# A nanobody against the helical face of a DUF4890 protein

A glutamate stands out on the helical face of this DUF4890 domain-containing protein from the Bacteroidota/Chlorobiota group. It is an acidic side chain in a site rich in lysine and arginine, and it shares that surface with a patch of small alanines. The binder modelled against it is a nanobody (VHH). All structures here are computed, and every verdict rests on a prediction of the interface rather than a measured affinity.

Target sequence: MKKTVFFIFAVLFTVFSSIDAQTPVVKKRQMNQQTRINQGVKSGELTKRETVKLQKQQRNVRKTKRAAKADGVVTRGERAVIQHKQNKANRNIYRKKHNQLDRD

Starting nanobody: QVQLVESGGGLVQAGGSLRLSCAASGIISSDYAVAWYRQDPGKQRALVARIYPDGIIVYDDSVKGRFTISRDNAKNTVHLQMNSLKPEDTAVYYCNAFDLDSERNYWGQGTQVTVSS

Co-folded model of the target and the binder:
């Protein structure tokens, strides 16, 4: 009984450590991009319509990350897709906050 | 609930082709990610290919150019076309569906693929 519980706990701990090591930059980038969107809303640099589009893009990145983590292992290919989507989101946040033509 | 049933596995010579099919007992919505995994004896399941909800596809590097994942929402099926098969492709292949709303995984029973040299 106790030995079985210890074995299960040790396996779960190892899995959690591997998952955390696989996507540490993704989480930091998600937090940074959400902060930049929130700041853009507060400052008025982002319109309501732009904010909705950027938030939809952030949700798509989160869905992609959740799917990639479905089995507890994120492959190199899946990390590349997540990174590509975060790069695109980063560019869109920058453009929308600095786009004088889309101030409406 | 979604139940997944794989078929199409078997024995094939190196260089040959197989088409794996996965039939779902429920409707796989656009919010599901679908995938094929493989499991080697004594190892954990490893991703072979995934279709993300937005339609983007990822392949493991070892199968790029040889394998093609597809889904047919009208027939509620997922397929893996396996071309140019190698002995190292020998494994049990599993269909997977992941519901992004409930975060629930669904797995099939697996189908054996054996590639003889």
């Amino acid at each position: 009984m106790k030995k079985t519980v210890f074995f299960i706990f040790a396996v779960l701990f190892t899995v959690f450590s591997s998952i955390d090591a696989q996507t540490p930059v993704v989480k930091k980038r998600q937090m940074n991009q959400q902060t930049r969107i929130n700041q853009g809303v507060k400052s008025g640099e982002l319109t309501k319509r732009e904010t909705v589009k950027l938030q939809k893009q952030q949700r798509n990145v989160r869905k992609t990350k959740r799917a990639a983590k479905a089995d507890g292992v994120v492959t190199r290919g899946e990390r590349a897709v997540i990174q590509h989507k975060q790069n695109k989101a980063n560019r869109n946040i920058y453009r929308k906050k600095h786009n004088q033509l889309d101030r409406d | 609930q979604v139940q997944l049933v794989e078929s199409g596995g078997g024995l094939v010579q190196a260089g040959g082709s197989l088409r794996l099919s996965c039939a779902a007992s429920g409707i796989i919505s656009s919010d599901y990610a679908v995938a094929w995994y493989r499991q080697d004896p004594g190892k954990q399941r490893a991703l072979v290919a995934r279709i993300y909800p937005d339609g983007i596809i990822v392949y493991d590097d070892s199968v790029k150019g040889r394998f093609t994942i597809s889904r047919d929402n009208a027939k509620n099926t997922v397929h893996l076309q396996m071309n140019s098969l190698k002995p190292e492709d020998t494994a049990v292949y599993y269909c997977n569906a992941f519901d992004l709303d409930s975060e629930r995984n669904y797995w099939g029973q697996g189908t054996q693929v054996t590639v003889s040299s």

Numbering runs sequentially along each chain and follows no antibody convention. In the starting model the glutamate, target Glu78, meets Arg50, Tyr52 and Val58 of the nanobody's CDR2 loop, along with framework Leu47. CDR1 reaches target Lys63, while CDR3 lies along the helix from Lys63 to Ala70. Each mutant is made from and compared with the working design, the best sequence so far, which at the outset is the starting nanobody.

## Around target Ala67 and Glu78

With A33I in CDR1, the modelled interface deteriorates sharply. The original alanine only grazes target Ala67, and the isoleucine mutant cannot be placed on the target with confidence. A light contact need not mean there is a cavity to fill, and a bulky, β-branched side chain may simply lack room here. Alanine stays.

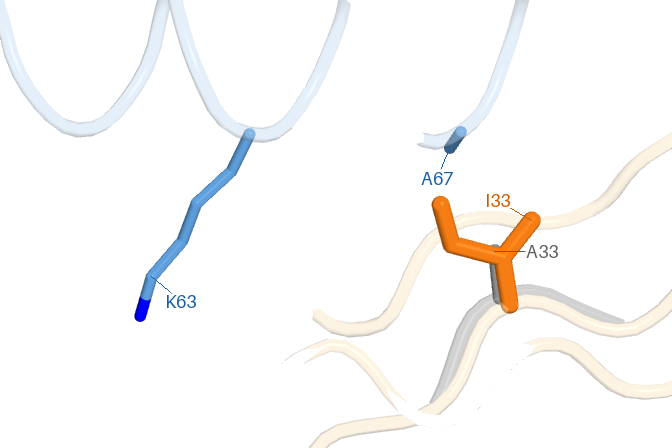
A33I is overlaid on the earlier pose near target Lys63 and Ala67, with the old side chain in gray, the new one in orange and target residues in blue. Here and below, any dashes link polar atoms that lie close in one sampled model; a bond that most other predictions lack is treated as absent in the text.

The CDR2 substitution R50S is strongly disfavored by the calculation. Binder Arg50 rests against target Ala67 and forms a salt bridge with Glu78, a task suited to a long side chain with a charged tip. The mutant has no reliable pose, and serine is presumably too short to do either job.

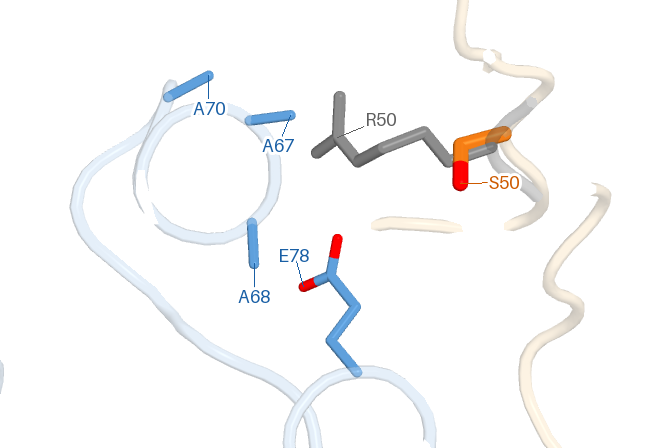
R50S is superimposed on the earlier pose, with target Ala67, Ala68, Ala70 and Glu78.

Y52D, in the same loop, gives a poorer predicted binder. The tyrosine lies against target Thr64 and hydrogen-bonds to Glu78, whereas the mutant's placement is uncertain. Aspartate removes the ring and would bring a negative charge near the target's glutamate, and either change could account for the loss.

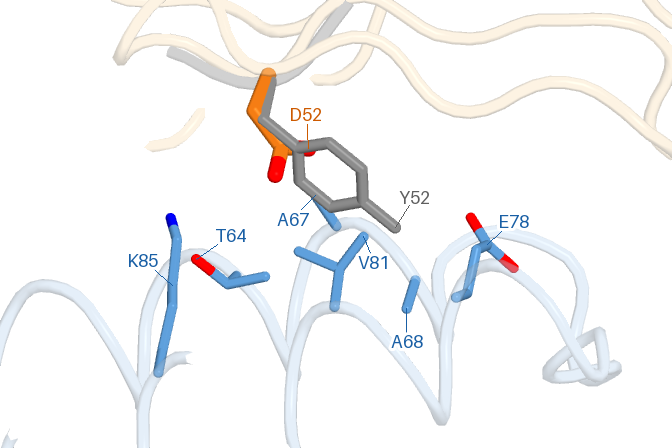
Y52D is laid onto the earlier pose among target Thr64, Ala67, Ala68, Glu78, Val81 and Lys85.

R50H is expected to reduce affinity greatly. No dependable arrangement replaces the arginine's contacts with target Ala67 and Glu78. Histidine is shorter and mostly uncharged at neutral pH, so it is probably a poor partner for the carboxylate.

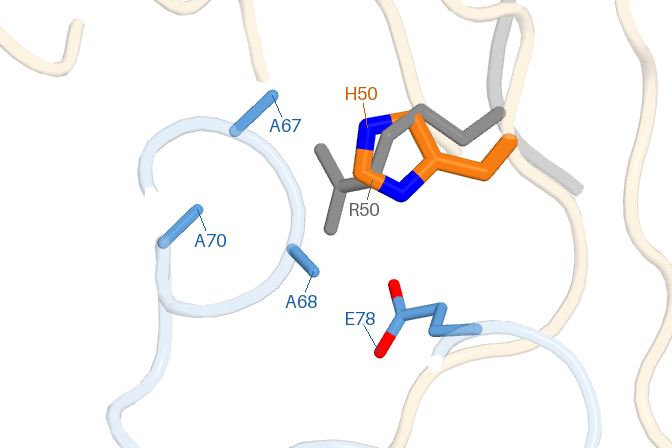
R50H is shown with target Ala67, Ala68, Ala70 and Glu78.

The Y52Q mutant is a far poorer predicted binder. Glutamine could in principle donate a hydrogen bond to target Glu78 as tyrosine does, yet no convincing complex emerges. Since a neutral replacement is disfavored as well as an acidic one, the likelier common cause is loss of the ring beside target Thr64.

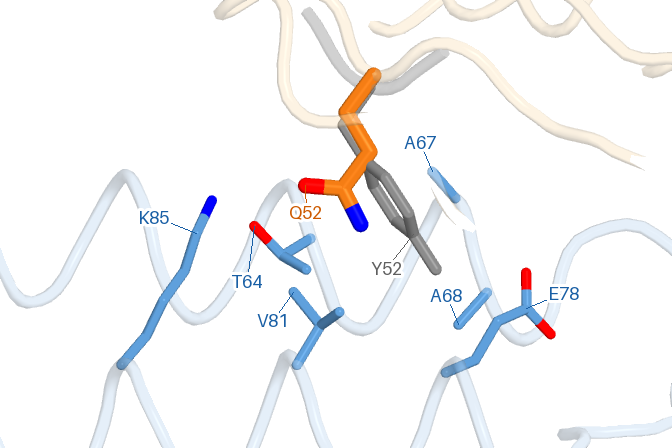
Y52Q is overlaid on the earlier pose, with target Thr64, Ala67, Ala68, Glu78, Val81 and Lys85.

## The charged residues of CDR1 and CDR2

D54L in CDR2 makes the modelled interface deteriorate severely. Binder Asp54 forms a salt bridge with target Lys85, and the leucine mutant finds no well-defined position. Leucine has a similar branched outline but no charge, which suggests that shape alone is insufficient here.

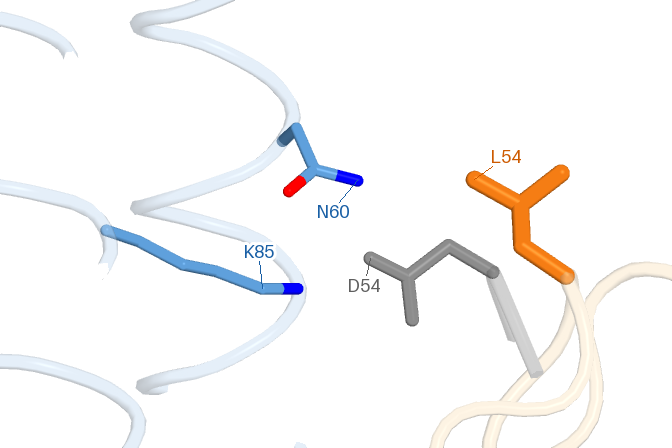
D54L is placed on the earlier pose beside target Asn60 and Lys85.

The calculation also weighs heavily against R50K. Lysine keeps the positive charge that pairs with target Glu78, but the complex is no longer confidently modelled. The position therefore seems to need something particular to arginine, perhaps its reach or its flat guanidinium group, which can hydrogen-bond to a carboxylate while the side chain lies against target Ala67.

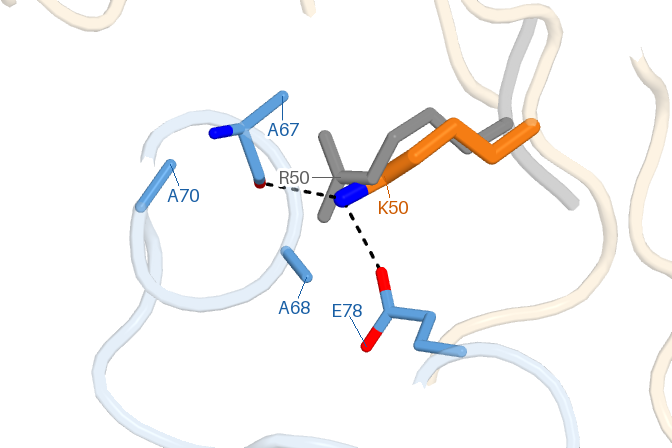
R50K appears with target Ala67, Ala68, Ala70 and Glu78.

D31F, in CDR1, is expected to cause a large drop in affinity. The aspartate pairs with target Lys63, while the phenylalanine mutant has no trustworthy placement. This result alone cannot distinguish the loss of a salt bridge from the cost of adding a large hydrophobic ring.

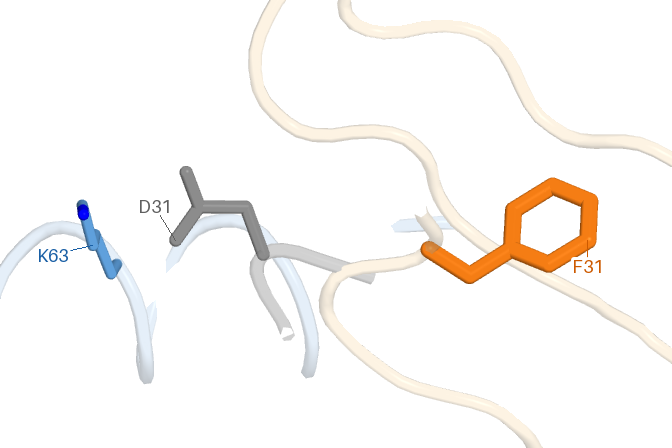
D31F is superimposed on the earlier pose next to target Lys63.

D31E leaves predicted binding about the same. Unlike the aspartate, the glutamate holds no persistent contact with the target, so the salt bridge to Lys63 appears dispensable. By inference, phenylalanine's difficulty lies more in its bulk or its lack of polarity. The working design keeps Asp31.

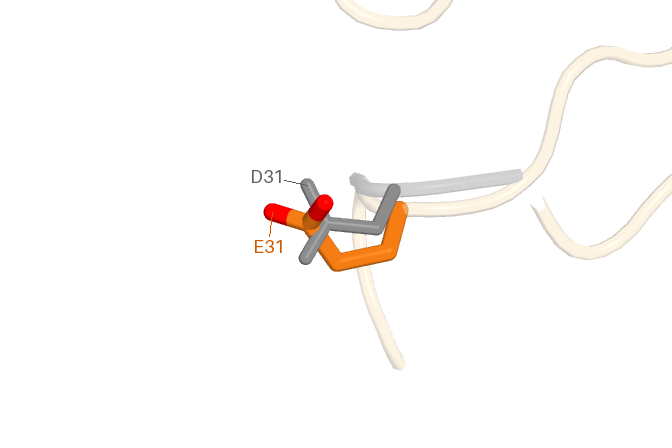
D31E is shown with the old binder laid onto the new pose and no target residue near enough to draw.

D54T yields a much poorer predicted binder. Threonine is small and polar, but it cannot reproduce the aspartate's ion pair with target Lys85, and the mutant's binding geometry is unresolved. Polarity alone seems to be no substitute for aspartate.

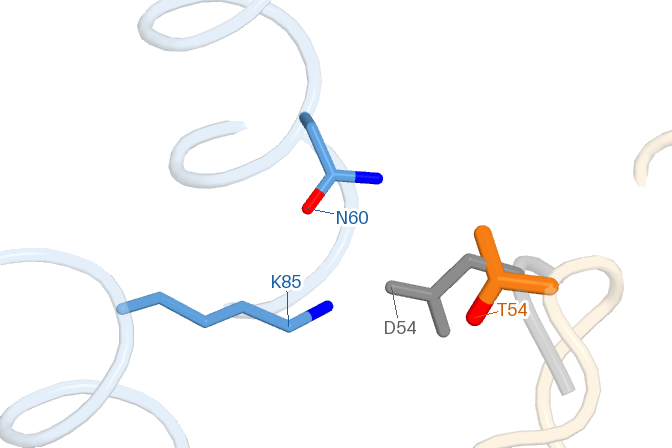
D54T is overlaid on the earlier pose, with target Asn60 and Lys85.

## CDR3 and CDR2 along the target helices

The CDR3 substitution F98Y is heavily disfavored by the calculation. Binder Phe98 covers target Arg66, Ala67 and Ala70, and adding a hydroxyl leaves the complex without a credible pose. Alanine methyl groups offer no hydrogen-bond partner, so the hydroxyl may be crowded or buried without compensation.

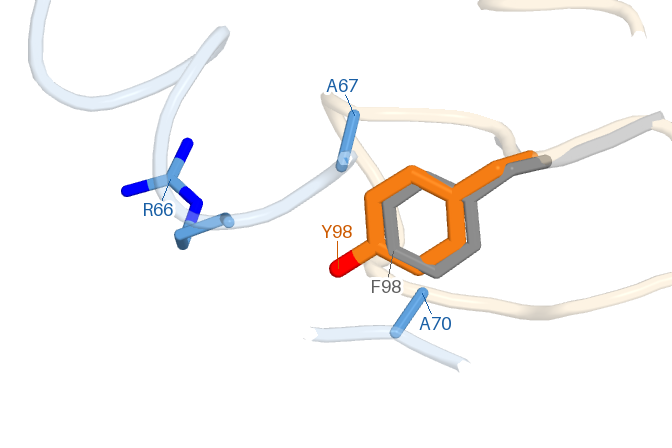
F98Y is shown against target Arg66, Ala67 and Ala70.

With R50F, back in CDR2, the modelled interface deteriorates markedly. A phenyl ring might cover target Ala67, but it cannot replace the salt bridge to Glu78, and no secure docking is found. Together with serine, histidine and lysine, it points to a need for arginine's combination of charge, length and shape.

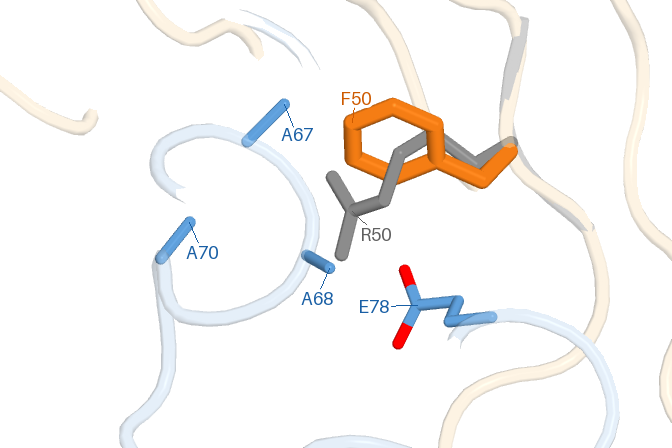
R50F is laid onto the earlier pose near target Ala67, Ala68, Ala70 and Glu78.

D54E is expected to reduce affinity substantially. The charge that pairs with target Lys85 survives, yet the mutant cannot be reliably positioned. The extra methylene may misplace the carboxylate, or the loop may depend on aspartate for its conformation, and either reading also fits leucine and threonine. The same exchange is tolerated at binder position 31, so whether a substitution is conservative depends on its setting. The working design is still the starting nanobody.

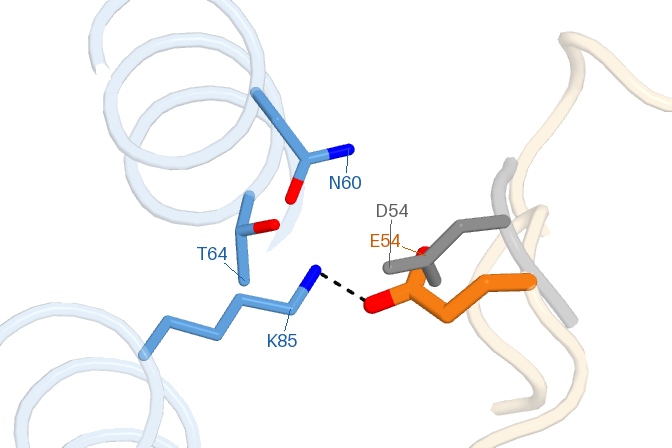
D54E appears with target Asn60, Thr64 and Lys85.

With L100T in CDR3, the modelled interface improves greatly, and this mutant becomes the working design. Leucine leans against target Lys63. Threonine keeps that contact and adds a backbone hydrogen bond with target Arg66, while elsewhere binder Asp54 comes to rest against target Asn60. Because the new bond involves the backbone, the threonine hydroxyl need not be the direct cause. A smaller, more polar residue may instead let the loop settle closer to this charged stretch of helix.

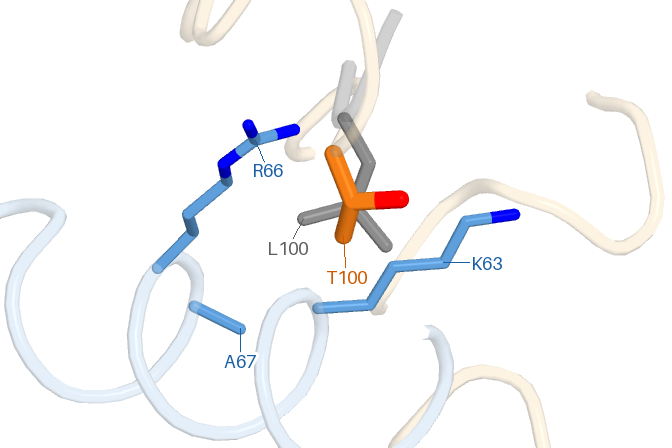
L100T is shown with target Lys63, Arg66 and Ala67.

Y52F, made with Thr100 in place, gives a better predicted binder and is carried forward. Before the substitution, the tyrosine touches target Thr64 and Ala67 and hydrogen-bonds to Glu78. Phenylalanine gives up that bond but fits against Thr64, Ala67, Ala68 and Glu78, and binder Val58 regains a contact with target Val81 seen in the starting model. The ring thus appears to matter more than the hydroxyl, in agreement with the aspartate and glutamine mutants. Target Glu78 still has binder Arg50 as a partner, which may make the hydrogen bond cheap to lose.

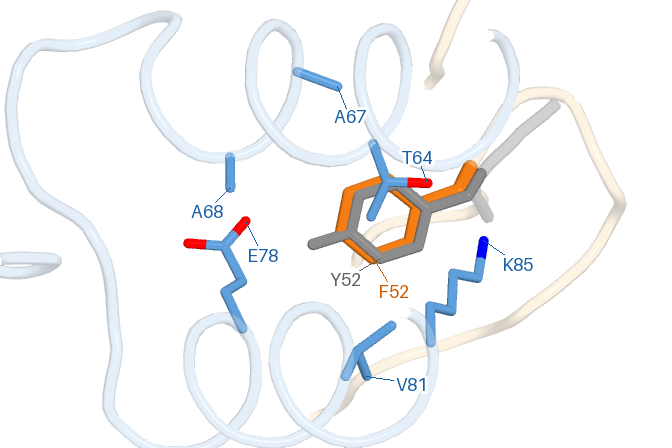
Y52F is shown among target Thr64, Ala67, Ala68, Glu78, Val81 and Lys85.

F52N is strongly disfavored by the calculation, and the working design retains phenylalanine. The ring's contacts with target Thor64 and its neighbors, Ala67, Ala68 and Glu78, give way to an ill-defined complex. Asparagine is small and polar and, like aspartate and glutamine, probably cannot supply the broad nonpolar face that suits this patch.

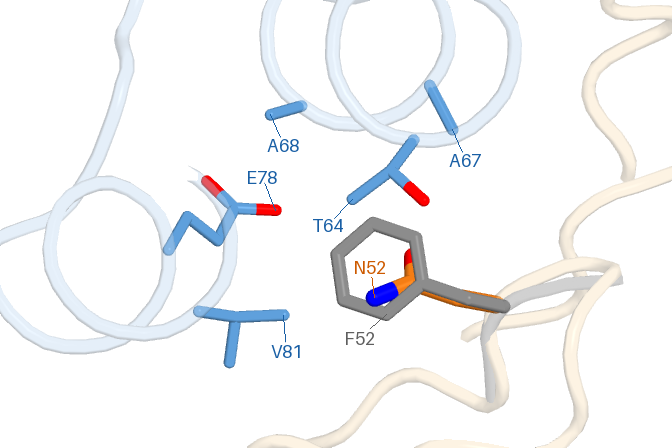
F52N is overlaid on the earlier pose, with target Thr64, Ala67, Ala68, Glu78 and Val81.

## The interface as a whole

The best design overall is Y52F+L100T. It is a far better predicted binder than the starting nanobody, although its interface is modelled with only moderate confidence.

Final nanobody: QVQLVESGGGLVQAGGSLRLSCAASGIISSDYAVAWYRQDPGKQRALVARIFPDGIIVYDDSVKGRFTISRDNAKNTVHLQMNSLKPEDTAVYYCNAFDTDSERNYWGQGTQVTVSS

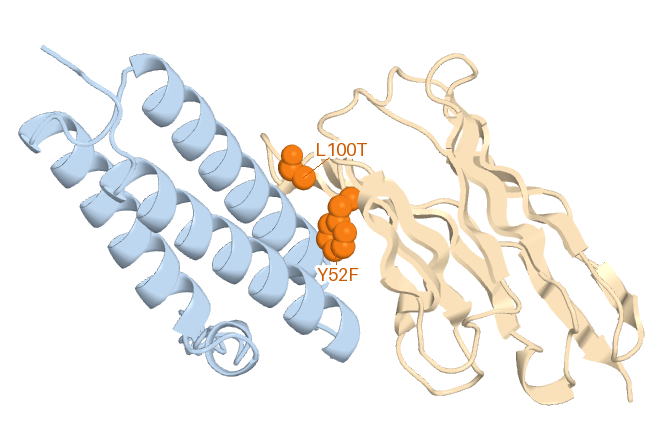
The whole final complex is shown with the target in pale blue, the binder in pale orange and the side chains that differ from the start as orange spheres.

Several binder residues contribute to the final model without having been varied, so their preferences remain open. Tyr37 lies against target Asp71, Leu47 against Thr75 and Glu78, and Ile56 and Val58 against Val81. Binder Asp61 and Glu103 form salt bridges with target Arg76 and Arg66, respectively, and binder Asn105 hydrogen-bonds to the backbone of target Ala70.

Among the positions tested, the predictions favor plain aromatic rings over the target's alanine patch, accompanied by precisely fitted charges. On the binder, this means phenylalanine at 52 and 98, arginine at 50 facing target Glu78, and aspartate at 54 facing target Lys85. They also favor threonine over leucine at 100 and a small alanine at 33, while position 31 accepts either acidic residue. They disfavor isoleucine at 33, phenylalanine at 31, a ring hydroxyl at 98 and nonaromatic polar residues at 52. At 50 and 54 they disfavor every replacement tried, including those that preserve the charge.